Student: What is the target, and where does the binder sit?

Tutor: It is a DUF6894 domain-containing protein from the Rhizobium/Agrobacterium group. The binder, a nanobody, covers an acidic helical face and neighbouring strands and loops bearing hydrophobic side chains. Every structure and outcome here is computed, with no experiment behind it.

Student: The target sequence is MPHYFFHLITADGTERDDEGINFPDLEKAKADAQSSLSEMASDDMAGGRATKYKGVEIADSQGNVVAKVNVNNSVN

The starting nanobody, our first baseline, is QVQLVESGGGLVRTGGSLRLSCAASGSTFPILRAKWYRQAPGLQREWIATIWFDFAPKYASSVEGRFTGSRENEETVYLYLNNLEPEDTAVYYCEVRFAASPEKYWGQGTQVTVSS

A model of the two together, with the target as the first chain:
């Protein structure tokens, strides 16, 4: 099962994912990143904070960025 | 099928600590994130923390600095409750979403009671 790394892009820089997680394919990884960004925005609203997230860069095990998911495409 | 069990609640004095556990079984994918909520009698459910597999944890301002979440493994997440106050008395719930799935799962909750 392919292994992907989800690097979070914020206003303050990149929060790197050093562990990664297995997904059946890239489309599942992209959908999961979209959902996660939407949940983070909802959590920030619930916590009274402005969201600072811009997107997720999905990388493979060789470090190649194979997809990007932007926050403006993650609205619930 | 998927089962989710919260545990670790109990009775403690003000200033005490507890470790809550959120344990999942029956999924082929790891926990992607666990959201912790609490609900006191007569009050609305309150989001308090989200513990991500891949991202930094997030906390509500009401618990930030006192509660800390961590992932034990792909099936278990902990929430450490420190410096507990009577206002923290509630049933604590864990909502889990697994990787590669949009479905969300809840347990039955674990009671936390903080005495003065």
């Amino acid at each position: 099962m392919p292994h992907y790394f989800f690097h979070l892009i914020t206003a303050d820089g990149t929060e790197r994912d050093d562990e990664g997680i297995n997904f059946p394919d890239l489309e599942k990884a992209k959908a999961d990143a979209q959902s996660s960004l939407s949940e983070m925005a909802s959590d920030d609203m619930a916590g009274g904070r402005a969201t600072k997230y811009k997107g997720v860069e999905i990388a493979d095990s060789q470090g190649n960025v194979v997809a990007k998911v932007n926050v403006n495409n993650s609205v619930n | 099928q998927v089962q989710l069990v919260e545990s670790g609640g109990g009775l403690v004095r003000t200033g005490g600590s507890l470790r809550l556990s959120c344990a999942a079984s029956g999924s082929t994918f790891p926990i992607l994130r666990a959201k912790w909520y609490r609900q006191a009698p007569g009050l609305q459910r309150e989001w308090i923390a989200t513990i991500w597999f891949d991202f930094a944890p997030k906390y509500a301002s009401s618990v930030e600095g006192r509660f800390t979440g961590s992932r034990e493994n792909e099936e278990t997440v902990y929430l450490y409750l420190n410096n507990l106050e009577p206002e923290d008395t509630a049933v604590y719930y864990c909502e889990v979403r697994f990787a590669a799935s949009p479905e969300k799962y809840w347990g039955q909750g674990t009671q936390v009671t903080v005495s003065s």

Numbering sequentially, without an antibody scheme, do the nanobody mutations R33P and K35D in CDR1, with A99V in CDR3, tighten or loosen predicted binding?

Tutor: They loosen it greatly. In the baseline, binder R33 and K35 form salt bridges with target E39 and D43, and A99 touches target F23. The variant has no reliable pose. Removing positive charge and adding an acid beside an acidic helix is a plausible cause.

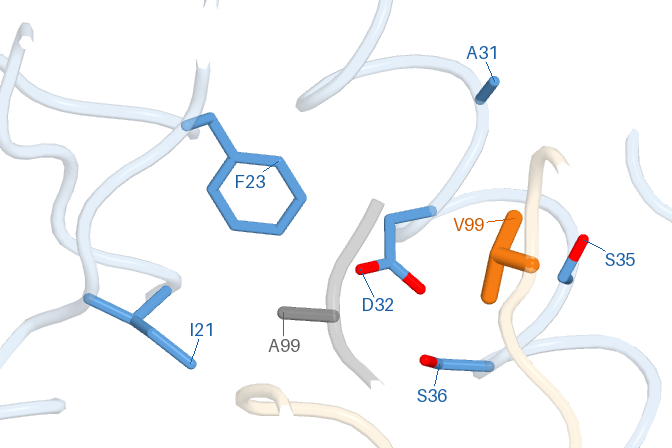
A99V laid onto the baseline pose near target I21, F23 and D32, with the old side chain gray, the new orange and target residues blue. Only one of the repeated predictions is pictured each time, with dashes for its possible hydrogen bonds; the text follows the consensus of the predictions, so the two can differ.

Student: Is the variant with W52Q in CDR2 and A100V in CDR3 predicted to bind worse than the baseline?

Tutor: Yes, far worse. Binder W52 normally lies against target S36, E39 and M40, while A100 touches target F23 and hydrogen-bonds through its backbone to target D32. No trustworthy pose emerges, so lost aromatic surface and crowding by valine are only guesses.

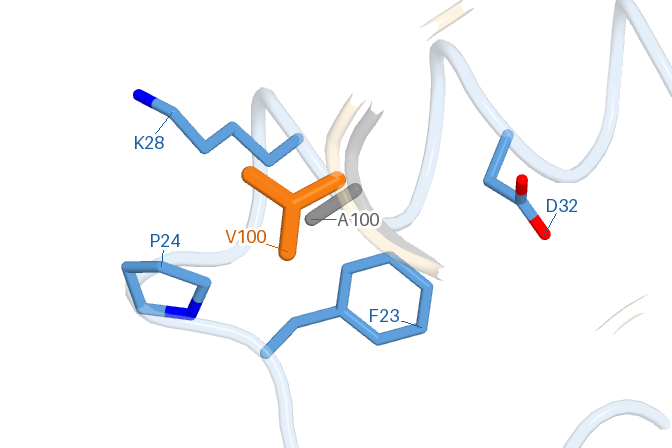
A100V beside target F23, P24, K28 and D32.

Student: How does predicted affinity change with F29L and R97M?

Tutor: It falls. In CDR1, leucine keeps phenylalanine's contact with target M1 but misses P24. In CDR3, uncharged methionine cannot reproduce arginine's salt bridges to target D32 and E39, and only grazes the helix.

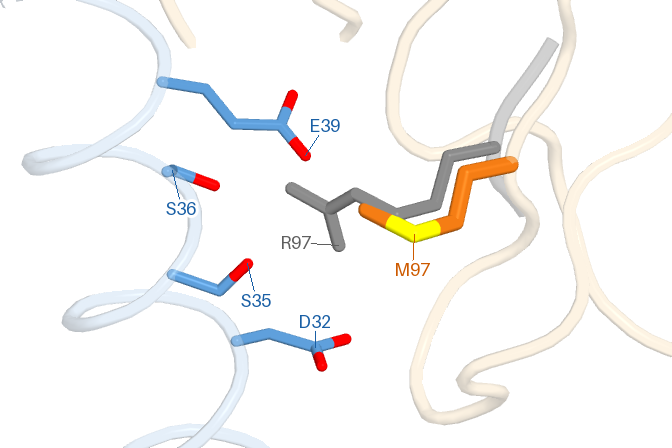
R97M beside target D32, S35, S36 and E39.

Student: Briefly, what do F29P and T50R do to modelled binding?

Tutor: They erode it. In CDR2, arginine trades threonine's hydrogen bond to target D43 for salt bridges with D43 and D44. But binder P29 loses hold of the target, and binder K58 and R97 lose hydrogen bonds to target Y53 and S36, respectively. New charge pairs do not guarantee a better interface.

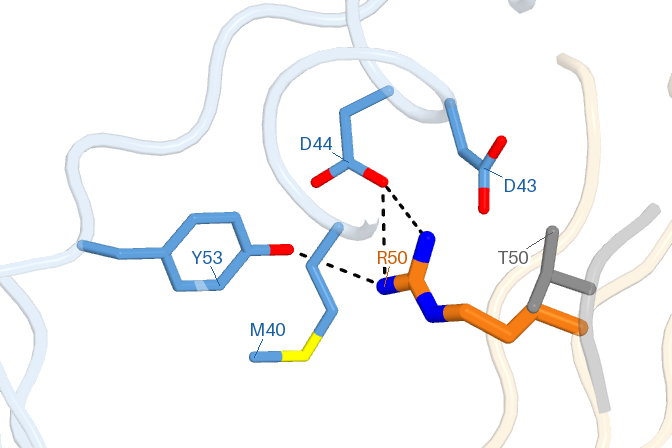
T50R beside target M40, D43, D44 and Y53.

Student: Are D54L and A56L in CDR2, with A99I, a predicted upgrade?

Tutor: Yes, and this becomes the baseline. Binder D54 sits close to target D17, a like charge, whereas leucine nestles against target F6 and I21. Binder L56 turns a glancing contact with target E15 into packing and a backbone hydrogen bond, and I99 reaches target I21 as well as F23. Less repulsion and more buried hydrophobic surface probably both help.

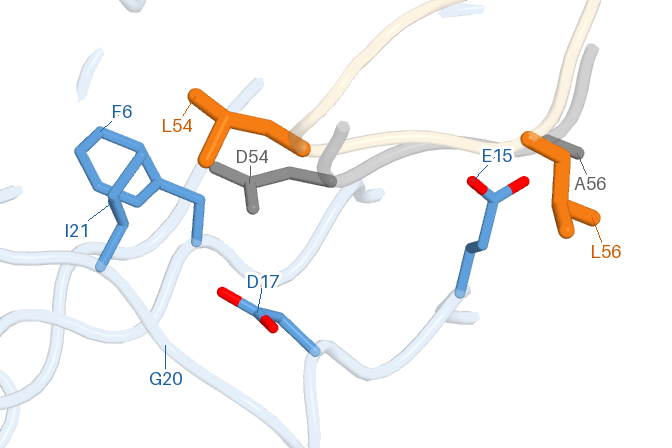
D54L and A56L beside target F6, E15, D17 and I21.

Student: Do R33L, L54I and L56T weaken or strengthen predicted binding?

Tutor: They weaken it sharply. Binder I54 keeps leucine's partners, but T56 hardly reaches target E15. Both binder L33 and the unchanged R97 lack the former salt bridges to target E39, which may be the heavier loss.

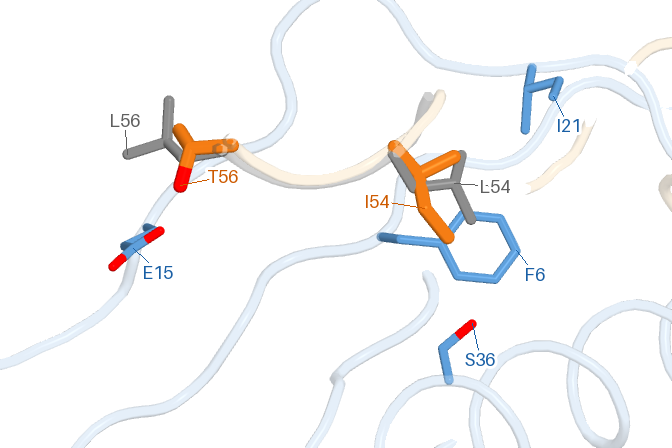
L54I and L56T beside target F6, E15 and I21.

Student: With T50F and F55I, is modelled binding tighter or looser?

Tutor: Much looser. Binder F50 touches target E39 and M40 but cannot hydrogen-bond to D43. Binder F55, in CDR2, fills a largely hydrophobic patch of target F6, L8, S36, M40 and V56, where the smaller isoleucine reaches only L8 and M40. Binder R97's bridge to target E39 also goes.

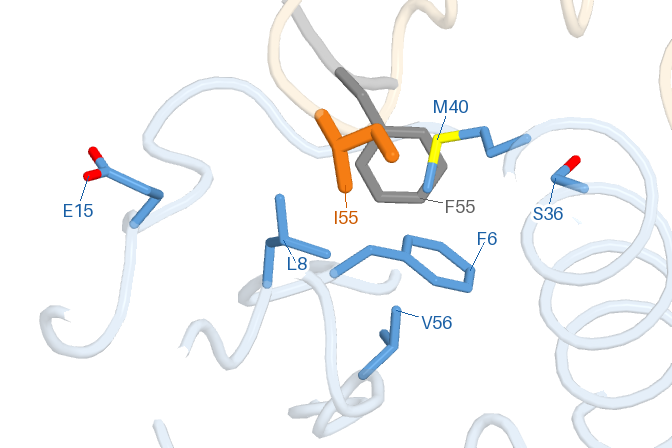
F55I beside target F6, L8, M40 and V56.

Student: Is the CDR2 variant with K58R and Y59N predicted to be worse than the baseline?

Tutor: No, it is better, and both mutations carry forward. Arginine keeps lysine's packing against target Y53, hydrogen-bonds to it, and forms a salt bridge with target E15. Asparagine retains the backbone hydrogen bond to target R49 and adds one through its side chain. Both seem to suit this polar edge.

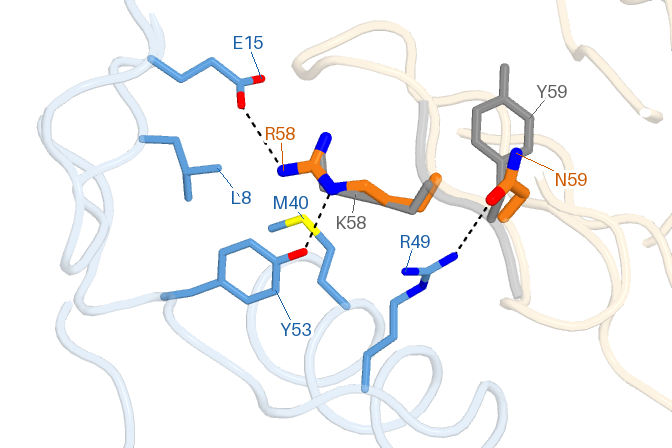
K58R and Y59N beside target E15, R49 and Y53.

Student: What happens to predicted affinity with L56S, N59Y and I99F?

Tutor: It drops. Serine swaps packing against target E15 for another hydrogen bond, and tyrosine gives up asparagine's side-chain bond to target R49. Binder F99 finds the same partners as isoleucine, while binder L54 loses target I21, perhaps displaced by the ring.

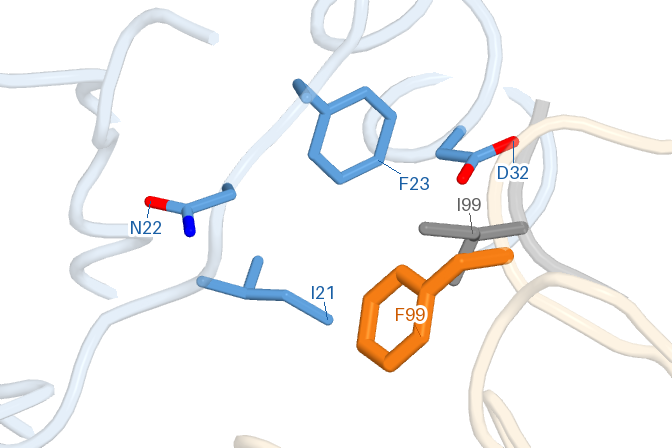
I99F beside target I21, F23 and D32.

Student: How do T50R, F55W and R58L affect computed binding?

Tutor: They erode it severely. Binder R50 pairs with target D43, and W55 hydrogen-bonds to the backbone of target F6. However, leucine forfeits arginine's bonds to target E15 and Y53, and the binder's framework W47 loses target D43 and G47. The bulkier residues may be prying that edge away.

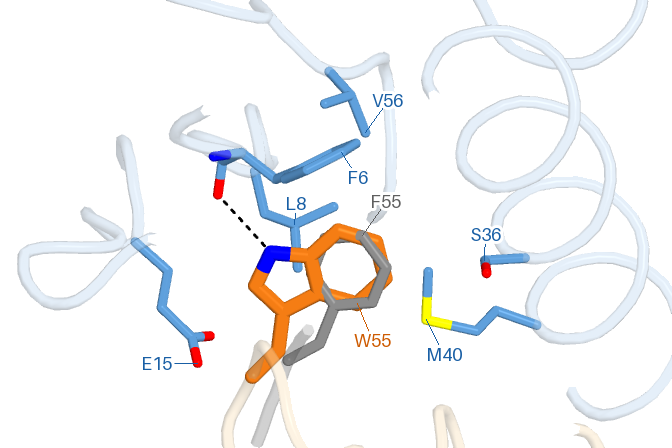
F55W beside target F6, L8, E15 and M40.

Student: Are L56M and I99W a predicted upgrade on the baseline?

Tutor: No, a downgrade. Methionine preserves the contacts with target E15, and tryptophan adds target F6 and D32 to isoleucine's partners. Binder F55 loses target V56 and binder A100 loses target K28, which hints at crowding, but the contacts do not clearly explain the result.

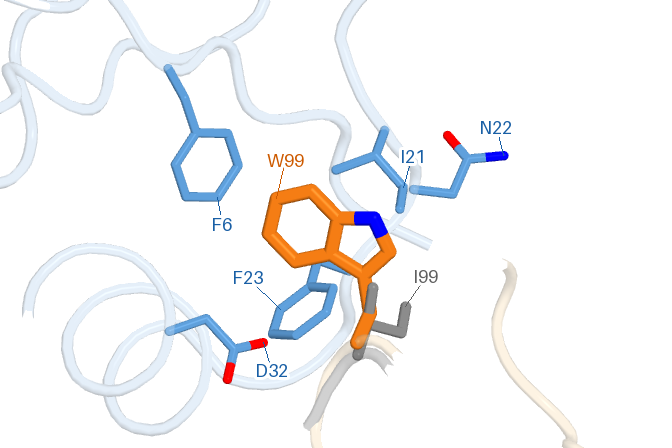
I99W beside target F6, I21, F23 and D32.

Student: Are L32I, K35S and R97F expected to weaken or strengthen binding?

Tutor: To weaken it greatly, with no dependable pose. In the baseline, binder L32 in CDR1 rests against target D32, while binder K35 and R97 between them pair with target D32, E39 and D43. Removing both charges probably leaves that helix poorly matched.

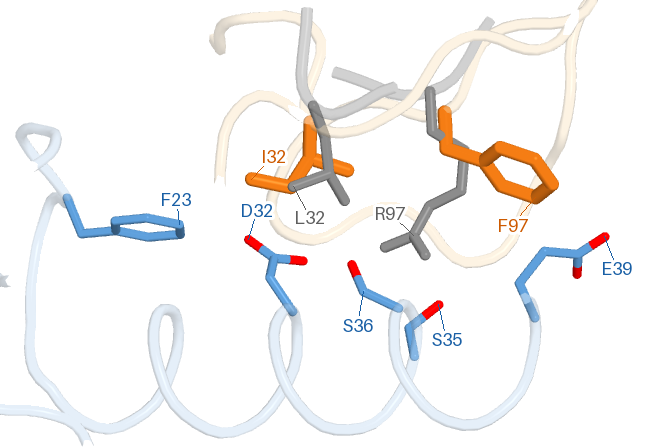
L32I and R97F beside target D32, S35 and E39.

Student: Do R33Y, R97H and I99D tighten or loosen predicted binding?

Tutor: They loosen it greatly. Tyrosine replaces the salt bridge to target E39 with a hydrogen bond and packing, and histidine keeps none of arginine's contacts. Binder D99 pairs with target K28, but abandons the hydrophobic target I21 and F23 and sits near the like-charged target D32.

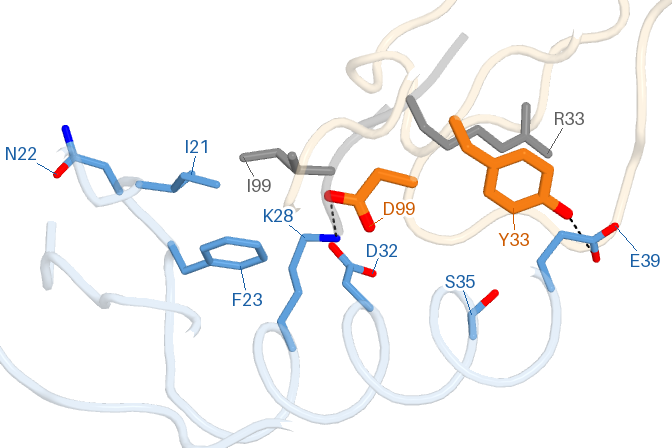
I99D and R33Y beside target F23, K28, D32 and E39.

Student: Is the variant with R33N, L54W and R97N modelled as a worse binder?

Tutor: Yes, worse. Binder N33 only hydrogen-bonds to target E39, and N97 merely brushes it. Tryptophan extends leucine's contacts to target D17 and F23, which apparently does not make up for the missing salt bridges.

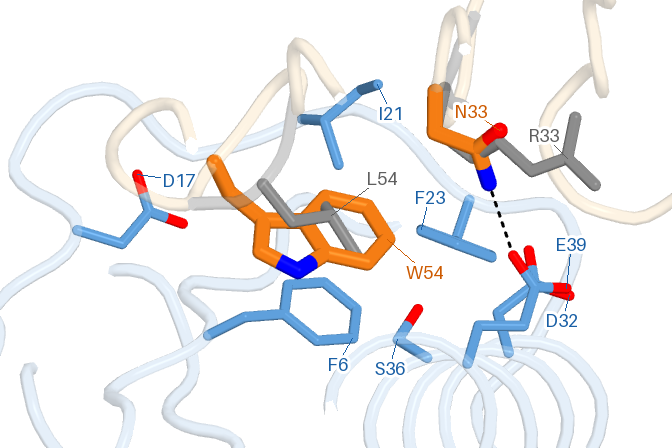
L54W and R33N beside target F6, I21, F23 and E39.

Student: Describe the change in predicted affinity with F53Q and L54V in CDR2.

Tutor: It rises, and this becomes the baseline. Binder F53 has no stable contact, whereas glutamine lies against target I21. Valine keeps target F6 and I21 and also touches D17. Binder P30 reaches target I21 too, though W52 loses target E39. Smaller side chains may let the loop settle better, but neither mutation can take the credit alone.

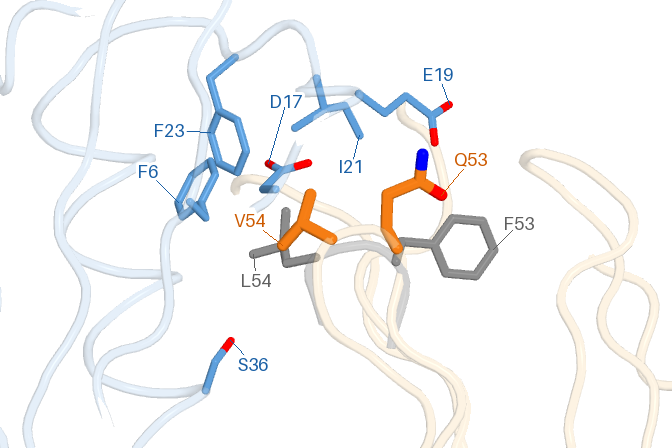
L54V and F53Q beside target F6, D17 and I21.

Student: What do L32N, L56V and R97L do to predicted binding?

Tutor: They erode it badly. Asparagine gains a hydrogen bond to target D32, but valine loses the backbone bond to target E15, and binder L97 lets go of the helix entirely. Binder F29 and P30 also lose their contacts.

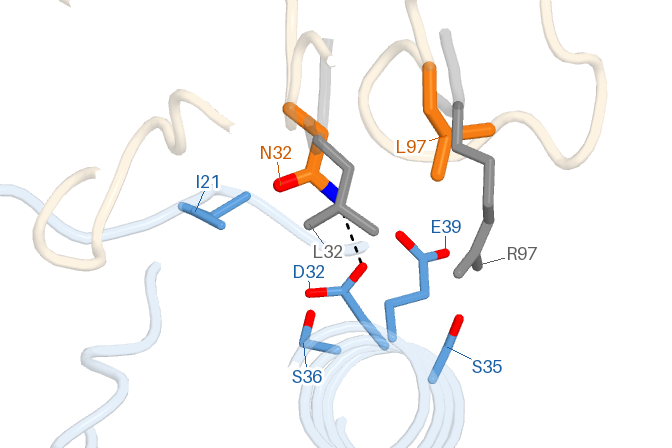
R97L and L32N beside target D32, S35 and E39.

Student: Which design is best overall?

Tutor: The last baseline, predicted to bind far better than the start, with a confidently modelled interface. It carries F53Q, D54V, A56L, K58R, Y59N and A99I: QVQLVESGGGLVRTGGSLRLSCAASGSTFPILRAKWYRQAPGLQREWIATIWQVFLPRNASSVEGRFTGSRENEETVYLYLNNLEPEDTAVYYCEVRFIASPEKYWGQGTQVTVSS

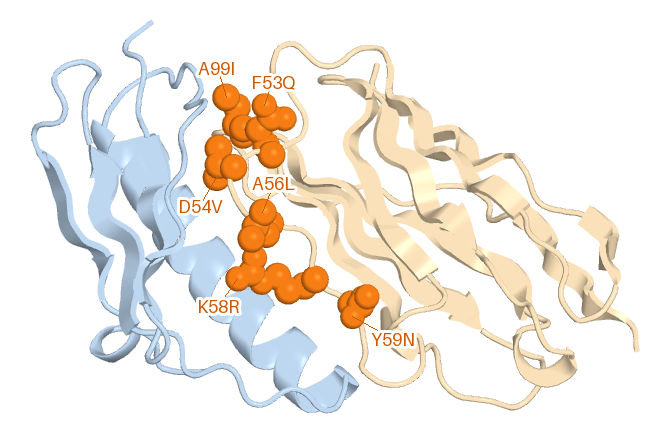
The final complex, with the target pale blue, the binder pale orange and side chains that differ from the start as orange spheres.

Student: So what does this target want from a binder?

Tutor: The predictions favor positive charge at binder R33, K35 and R97, facing target D32, E39 and D43. Every variant that replaces any of them fares worse, though always alongside other mutations.

They also favor aromatic W52 and F55 around target M40, and moderately sized aliphatic residues at binder 54 and 99 against target F6, I21 and F23. Around the edges, the best design has binder F29 at target M1 and P24, Q53 at target I21, small T50 at target D43, L56 and R58 at target E15, and N59 at target R49.

They argue against acids beside target D17 or D32, and against bulkier residues at binder 50, 55 and 99, where new contacts tend to come with losses elsewhere.